# A nanobody against an ArsC family protein, swap by swap

The target was an ArsC family protein from the Terrabacteria group.

Target sequence: MRILIGLKRCSTCKNVEKILKDKNLVYEYREIDKHRPTKDELSAWAKNYGVPLSKLFNTSGVIYREQHLAERRKSMSEDEQIELLAGNGMLVKRPILLSDEPGEPSILVGRDISKKIDAANAVSTAKN

Starting nanobody, numbered sequentially along the chain: EVQLVESGGGLVQAGGSLRLSCVASGITGPIYVAAWYRQPPGNERDWVATISLSGTKYADSVKGRFTVSRDNAKNTLYLQMNSLEPEDTATYYCWDLTRNIWGQGTLVTVSS

Backbone model:
Amino acid sequence: MRILIGLKRCSTCKNVEKILKDKNLVYEYREIDKHRPTKDELSAWAKNYGVPLSKLFNTSGVIYREQHLAERRKSMSEDEQIELLAGNGMLVKRPILLSDEPGEPSILVGRDISKKIDAANAVSTAKN
Amino acid sequence: EVQLVESGGGLVQAGGSLRLSCVASGITGPIYVAAWYRQPPGNERDWVATISLSGTKYADSVKGRFTVSRDNAKNTLYLQMNSLEPEDTATYYCWDLTRNIWGQGTLVTVSS
């Protein structure tokens, strides 16, 4: 099972969808603005999946820059940062790909998705 | 403090039925993607069924006999197991994919 969390209008998200479809990789789409990442999901991504909190923030977004989060995060606890992310789904980095498929990374974020999926599936398809 | 707790396991005769439950606690939204797995004695953990936003999927060995469902108001997953066979004997686990959390398991023993 693969779950792609993103925005339909986001160019990075569209690019990842195209790669998955071109490779005939089955996935479910979760729209990040309709089904917002929950506090406990974000905590699990940081703690159980081991994603650095800095990678979970949409650092190129207007909200991140206007609220000066690059500076403010230095004095915030992990729980405080997770609360910020849970309070505004547009602050969360997108896309996010979750997978339980053998030989695939369990979680990938942002541009790492296209890079790592190409590498993993190149090995898988070469096996034929 | 997110936890999954399975229940409803036990001893049943072949041809019988059981309903397993998996209760999620400490979550702040629905379970988006969950699966049932089983581990037969002395064997590896095998996929049984998955429930997601798009529907349900089943392993070929259980298709037509098992049904996965959910009650989002109770944060509970169900596995209805009908026409049980001795080969269905295993510890059954629920798993939440987006939270990467496993339950502790519930033992199902099917006697001939």

All structures and binding changes described here came from computational prediction, and none was measured at the bench.

## The three CDR loops

The first trial made the swaps Ile27Pro/Tyr32Asn/Ser54Arg in the starting design, our initial reference. Binder Ile27 had grazed target Asp40, Tyr32 had rested against target Arg30, His35 and Glu41, and Ser54 had hydrogen-bonded to target Glu28. Predicted affinity was severely compromised. No reliable pose emerged, so the cause was unclear, although losing an aromatic ring or a small hydrogen-bonding side chain could have contributed.

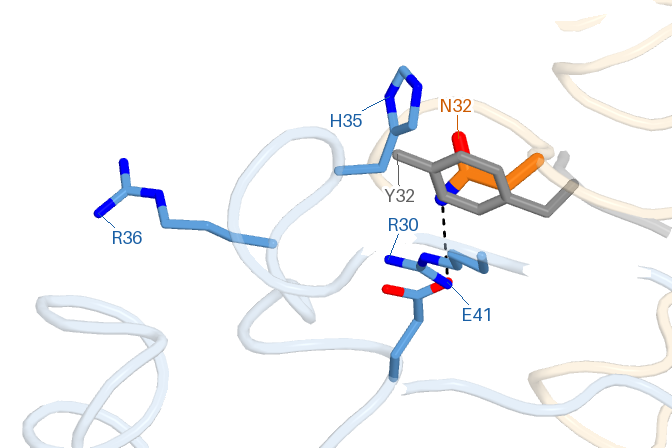
Tyr32Asn near target Arg30, His35 and Glu41, with the old side chain gray, the new one orange and target residues blue. Each close-up shows one of several predicted models, with close polar atoms joined by dashes; the text goes by what most predictions agree on, which may be fewer bonds.

Next came Leu53Phe/Thr98Leu/Arg99Lys. Binder Leu53 had made a backbone hydrogen bond with target Glu28, Thr98 a hydrogen bond with target Glu41, and Arg99 a salt bridge with target Asp40. All told, the variant was predicted to bind more weakly than the reference. The phenylalanine reached target Arg30, but the hydrogen bond to Glu41 and the salt bridge disappeared. Those polar losses may have outweighed the added packing.

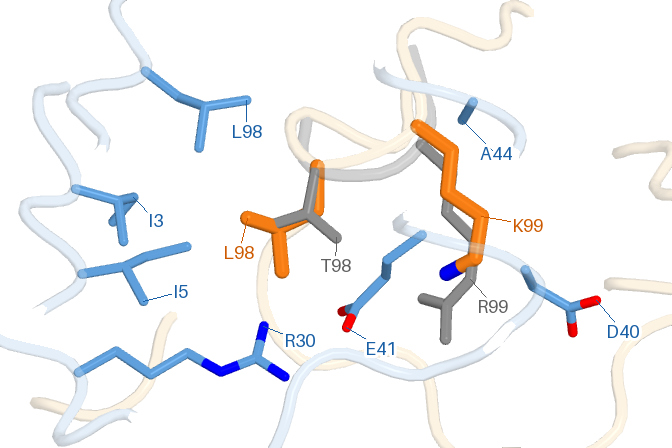
Thr98Leu/Arg99Lys beside target Asp40, Glu41, Ala44 and Leu98.

Val33Ala trimmed a CDR1 side chain that lay against target Ile3. With this swap, the binder was expected to grip the target better, and it became the reference. The alanine only brushed target Met1 and Ile3, while binder Leu53 gained contact with target Arg30. Removing a branch close to the backbone perhaps let the neighboring loops settle.

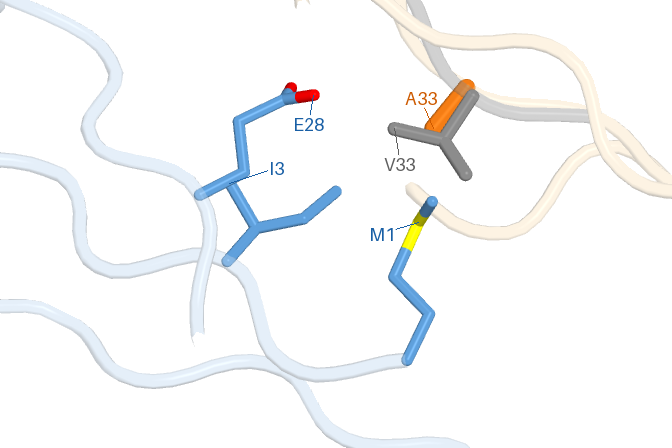
Val33Ala with target Met1, Ile3 and Glu28.

## Around target Asp40 and Glu28

Thr28Ser/Ser54Asp/Arg99Ser changed three partners of the target's carboxylates. The threonine had hydrogen-bonded to Asp40, the serine to Glu28, and the arginine had paired with Asp40. The combination greatly weakened modelled binding. Binder Ser28 kept its hydrogen bonds, but Asp54 put a negative charge beside target Glu28, and Ser99 offered no salt bridge. Poorer charge matching at both sites was the likely explanation.

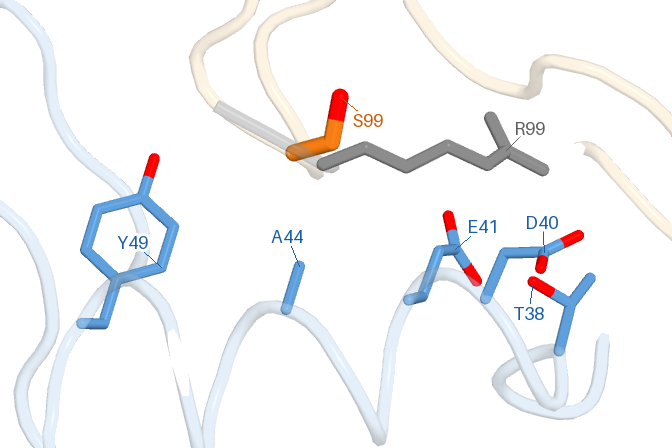
Arg99Ser near target Asp40, Glu41, Ala44 and Tyr49.

Ile27Leu reshaped a CDR1 residue that only skimmed target Asp40. For this variant, computed binding was essentially unchanged, and the reference stayed. The leucine was just as peripheral, and slightly closer contact between binder Thr28 and target Asp40 apparently counted for little.

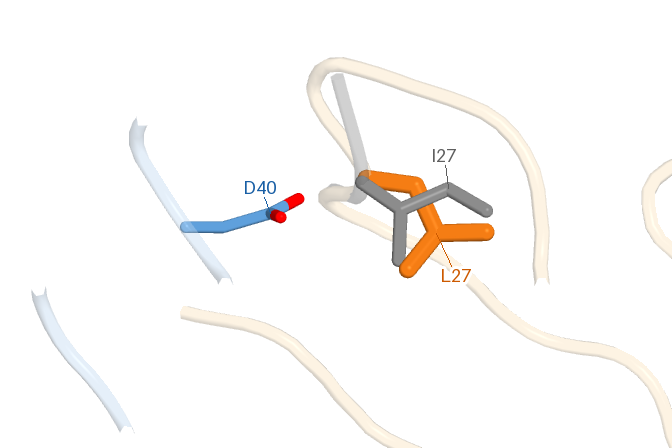
Ile27Leu beside target Asp40.

In Ser52Val/Trp95Glu, the serine had hydrogen-bonded to target Glu28 and the tryptophan had leaned on target Asp100. Against the target, this form performed far worse than the reference in the prediction, and it could not be placed with confidence. Valine lacks a hydroxyl, and glutamate would bring like charge toward Asp100, so either swap could have been responsible.

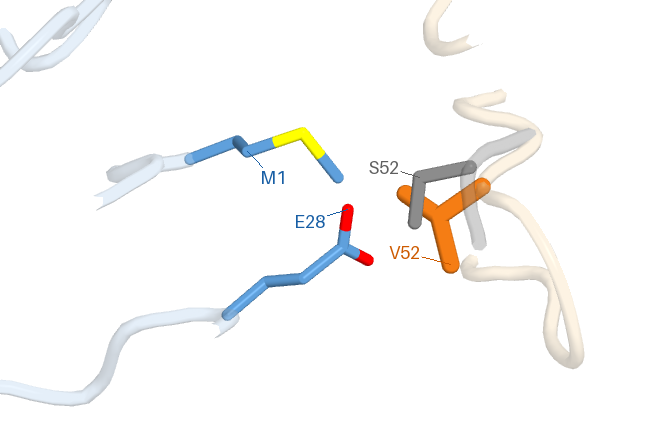
Ser52Val laid onto the reference pose, with target Met1 and Glu28.

## CDR1 and the patch around target Met1 and Ile3

Gly29Asp/Tyr32Ile/Ala33Ser lay entirely within CDR1. The glycine had lightly touched target Thr38, the tyrosine had covered target Arg30, His35 and Glu41, and the alanine had sat near target Met1 and Ile3. Predicted affinity fell sharply, leaving no trustworthy pose to inspect. As in the first trial, the tyrosine was gone, which made its loss a suspect without isolating it.

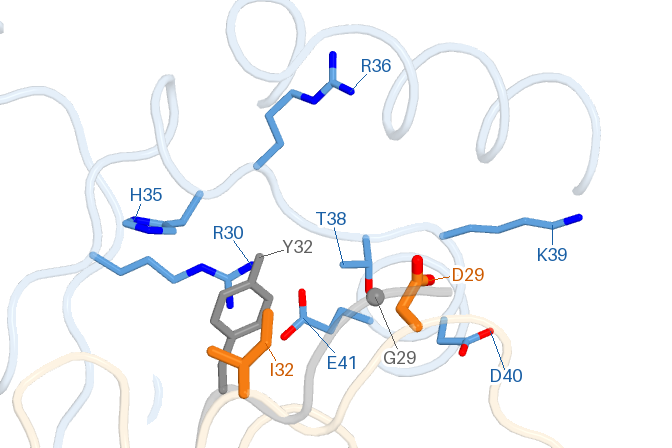
Gly29Asp/Tyr32Ile near target Arg30, His35, Thr38 and Glu41.

Leu97Glu replaced a CDR3 leucine that nestled against target Met1, Ile3 and Asp100 and made a backbone hydrogen bond with target Tyr49. Overall, the variant was predicted to bind far more weakly. Its placement was uncertain, but a carboxylate would plausibly be unwelcome between hydrophobic side chains and another acid.

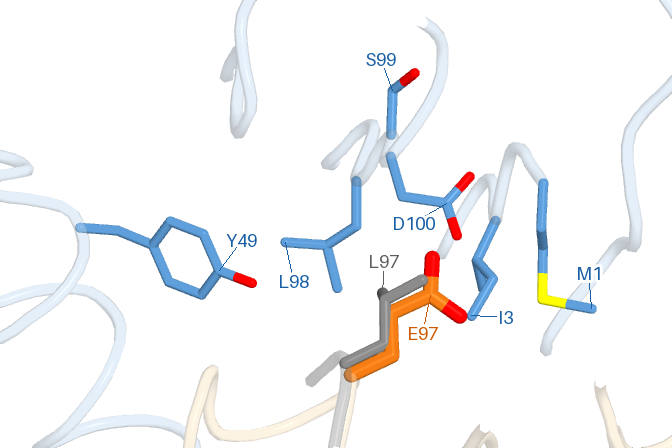
Leu97Glu laid onto the reference pose, with target Met1, Ile3, Tyr49 and Asp100.

Tyr32Leu/Leu97Val shortened that same leucine and replaced the ring lying on target Arg30, His35 and Glu41. With these swaps, the modelled binder gripped the target less well. Binder Leu32 held on to Arg30 and His35 but missed Glu41, and binder Val97 kept only the backbone bond to target Tyr49. Thinner packing at one or both sites probably accounted for the decline.

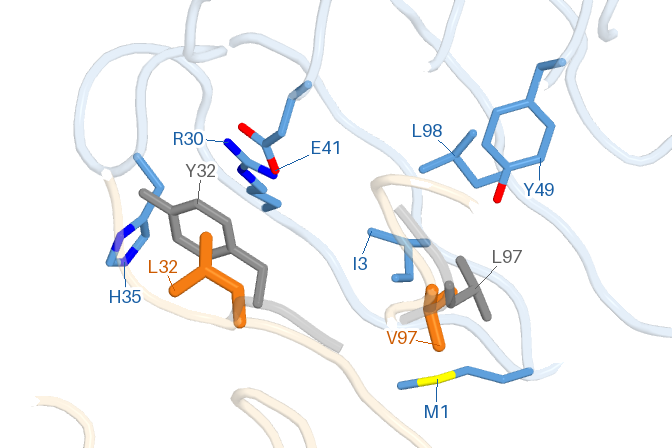
Tyr32Leu/Leu97Val among target Met1, Ile3, Arg30, His35 and Tyr49.

## CDR2 and its neighbors

In Ile27Leu/Leu53Asp/Arg99Lys, the isoleucine had been marginal and the arginine had paired with target Asp40. Binder Leu53 had rested on target Arg30 and His35, with a backbone bond to target Glu28. These swaps substantially weakened predicted binding. The aspartate made only glancing contact, binder positions 53 and 54 both lost their backbone bonds to Glu28, and the lysine again formed no salt bridge. A loosened CDR2 likely compounded the missing charge pair.

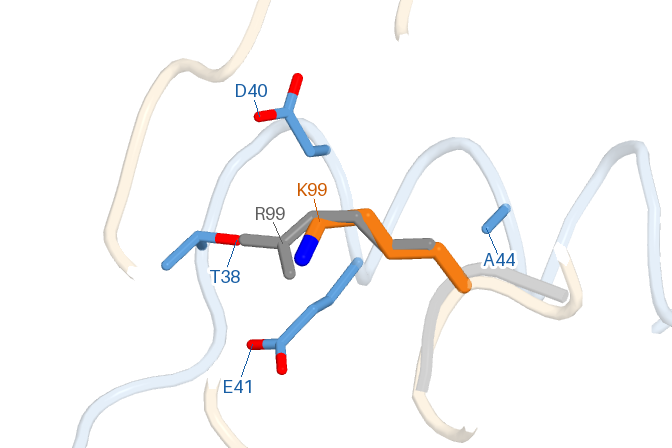
Arg99Lys beside target Thr38, Asp40, Glu41 and Ala44.

Gly29Tyr/Ala33Phe/Ser54Thr enlarged three small residues. The glycine had bordered target Thr38, the alanine had faced target Met1 and Ile3, and the serine had hydrogen-bonded to target Glu28. For this variant, binding was expected to deteriorate badly. No dependable pose was found, so crowding by the new rings remained only a guess.

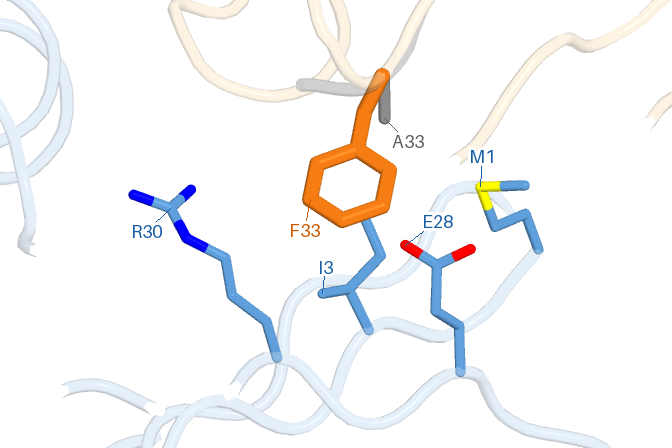
Ala33Phe laid onto the reference pose, with target Met1, Ile3, Glu28 and Arg30.

Gly29Asp/Thr50Ala/Leu53Val altered the glycine near target Thr38, a threonine against target Met1, and the leucine on target Arg30 and His35. This form performed much worse than the reference in the computation. The aspartate gained contact with Thr38, but the alanine and valine scarcely reached the target. Binder Ser54 lost its backbone bond to target Glu28, which binder Tyr32 now engaged, suggesting that CDR2 was poorly seated.

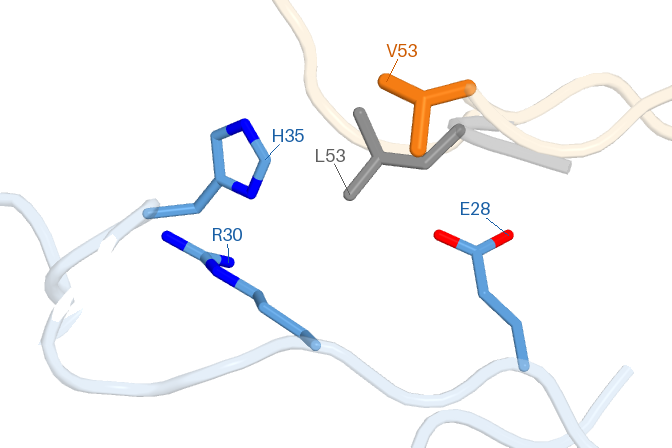
Leu53Val, from the triple swap, near target Glu28, Arg30 and His35.

Leu53Val was then tried alone, replacing the same leucine at target Glu28, Arg30 and His35. Predicted affinity was compromised. The valine lost both the packing and the backbone bond, and binder Leu97 lost contact with target Asp100. Position 53 seemed to need a longer side chain to hold the loop in place.

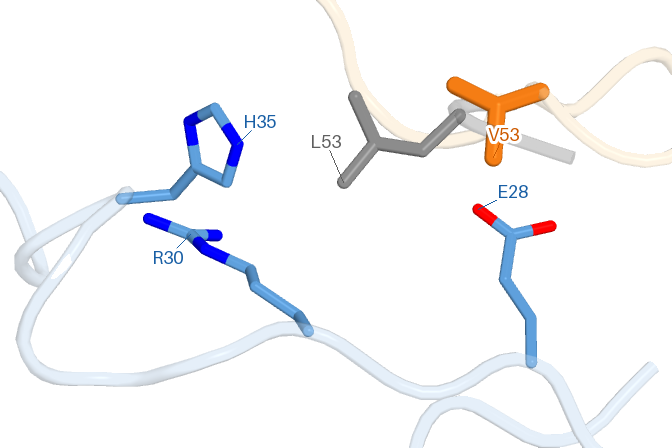
Leu53Val with target Glu28, Arg30 and His35.

## CDR2 and CDR3 along the target's strands and helix

Ser52Phe/Leu97His replaced the hydroxyl bonded to target Glu28 and the leucine against target Met1, Ile3 and Asp100. All told, the variant was predicted to bind about as well as the reference, and it was not carried forward. Both new rings contacted Met1 and Ile3, and the histidine also reached target Leu98 and Ser99. Binder Leu53, however, lost its hold on target Glu28 and Arg30, so gains and losses may have cancelled.

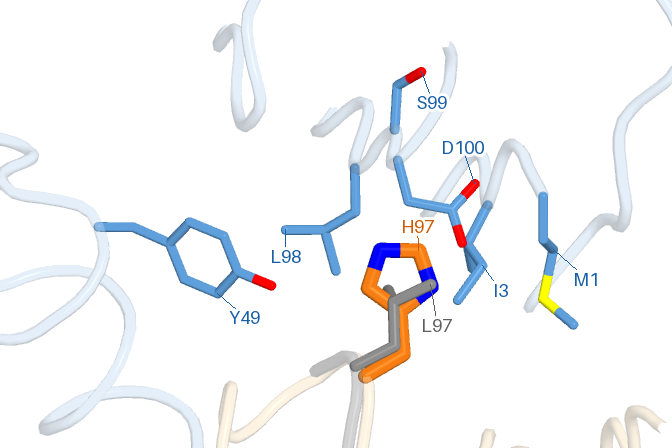
Leu97His among target Met1, Ile3, Leu98 and Ser99.

Arg99Gly removed the side chain that lay along target Asp40 and Glu41 and formed a salt bridge with the former. With this swap, the binder's computed grip was worse. The glycine made a backbone bond with target Asn48, and CDR1 picked up contacts with target Thr38 and Asp40. These apparently could not replace the arginine, though added loop flexibility may also have mattered.

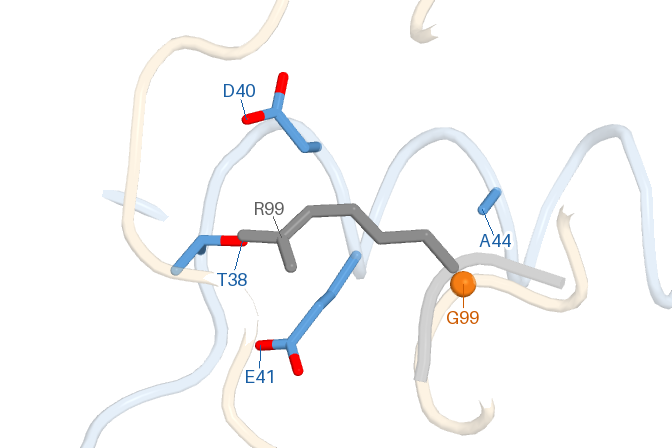
Arg99Gly near target Thr38, Asp40, Glu41 and Ala44.

Leu53Met/Ile101Ser changed the leucine on target Arg30 and His35, along with a CDR3 residue that had no consistent target contact. The pair improved predicted binding and became the reference. The methionine preserved the packing and the backbone bond to target Glu28, while the serine found no steady partner. The contacts therefore did not explain the gain, and neither swap could be credited alone.

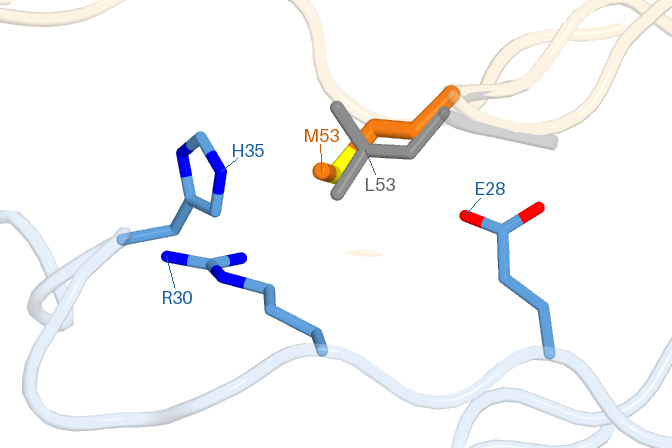
Leu53Met beside target Glu28, Arg30 and His35.

In Gly55Ala/Thr98Ile, the glycine had lacked a stable contact, while the threonine had hydrogen-bonded to target Glu41, touched target Leu98 and made a backbone bond with target Trp45. For this variant, modelled binding improved, and both swaps were carried forward. The alanine grazed target Glu28, and the isoleucine traded the Glu41 hydrogen bond for packing against target Ile3 and Trp45. Binder Arg99 also gained a salt bridge with Glu41, so the benefit may have been partly hydrophobic and partly electrostatic.

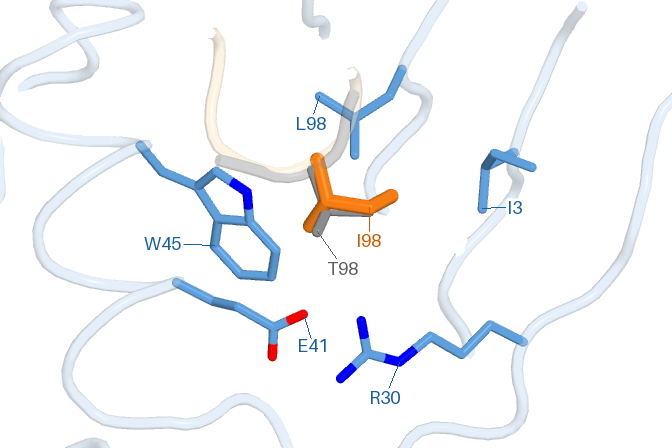
Thr98Ile among target Ile3, Glu41, Trp45 and Leu98.

Thr28Ile/Trp95Ala/Leu97Tyr replaced a threonine at target Thr38 and Asp40, the tryptophan on target Asp100, and the leucine against target Met1. This form was predicted to perform far worse than the reference. Without a credible pose, I could not tell whether the lost hydroxyl, the lost tryptophan or the tyrosine's bulk mattered most.

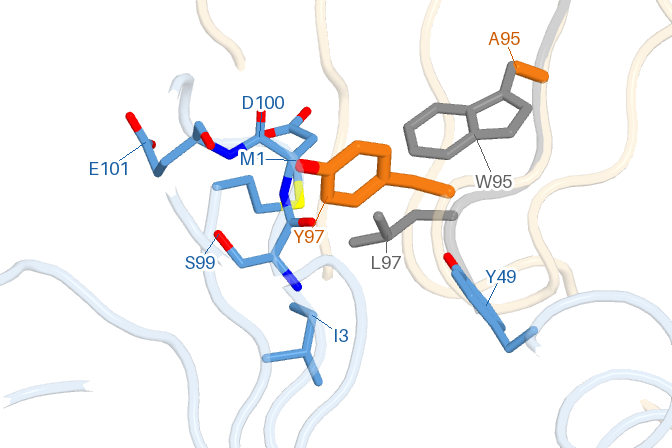
Trp95Ala/Leu97Tyr laid onto the reference pose, with target Met1, Tyr49, Asp100 and Glu101.

In Ala33Leu/Leu97Val/Ile98Thr, the alanine had by now been resting on target Met1 and Ile3, the leucine on target Met1, and the isoleucine on target Ile3, Glu41, Trp45 and Leu98. Predicted affinity improved, making this the reference. Binder Leu33 spanned target Met1, Ile3 and Ser99, Val97 met target Asp100, and the restored Thr98 still touched target Glu41 and Leu98. Binder Thr50 gained a hydrogen bond to Asp100 as binder Trp95 lost contact there, and binder Lys57 formed a salt bridge with target Glu101. The new leucine may have filled space vacated at position 97, which would explain why valine fared differently here than alongside Tyr32Leu.

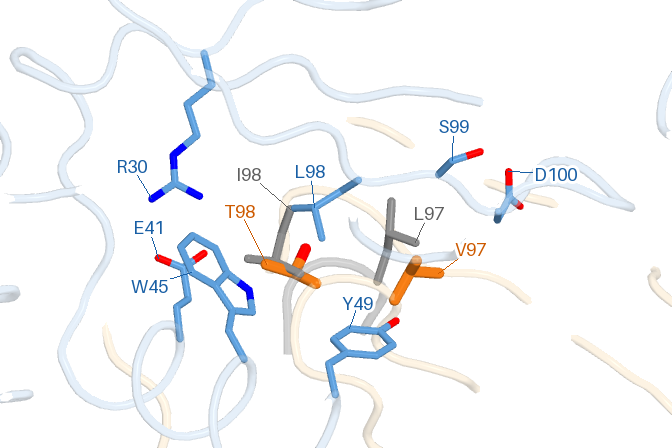
Leu97Val/Ile98Thr near target Glu41, Trp45, Tyr49, Leu98 and Asp100.

## The whole interface

That last variant was the best overall, with predicted binding far better than at the start. It carried Val33Leu/Leu53Met/Gly55Ala/Leu97Val/Ile101Ser.

Final nanobody: EVQLVESGGGLVQAGGSLRLSCVASGITGPIYLAAWYRQPPGNERDWVATISMSATKYADSVKGRFTVSRDNAKNTLYLQMNSLEPEDTATYYCWDVTRNSWGQGTLVTVSS

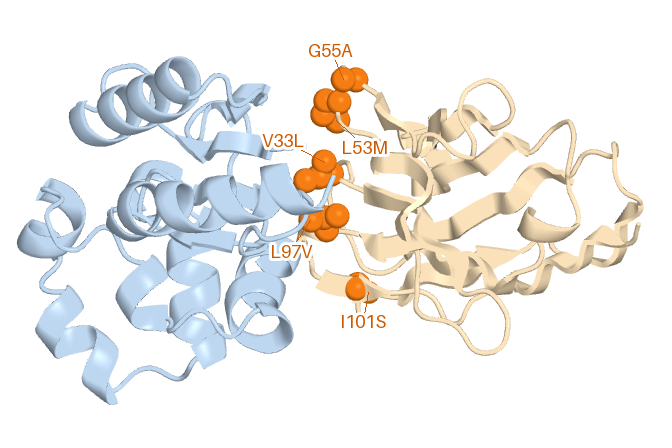
The final complex, with the target pale blue, the binder pale orange and side chains that differ from the start as orange spheres.

The predictions favored a binder that met the target's acidic residues with polar partners. Binder Ser52 and Ser54 hydrogen-bonded to target Glu28, Thr28 and Arg99 engaged target Asp40, and Thr50 and Lys57 reached target Asp100 and Glu101. Arginine was the preferred residue at position 99, where lysine never reproduced the salt bridge. CDR3 also made backbone hydrogen bonds with target Trp45, Asn48 and Tyr49.

For packing, they favored a long nonpolar side chain, methionine or leucine, at binder position 53, and tyrosine at 32 against target Arg30, although that tyrosine was never changed alone. Binder positions 33, 97 and 98 seemed best chosen together around target Met1, Ile3 and Leu98. Alanine, leucine and isoleucine did well there, and leucine, valine and threonine did better.

The clearest things to avoid, each isolated by a single swap, were glutamate at binder position 97, valine at 53 and glycine at 99. With less certainty, since the swaps came in groups, the predictions also disfavored aspartate at 53 or 54 and replacing binder Gly29 or Trp95.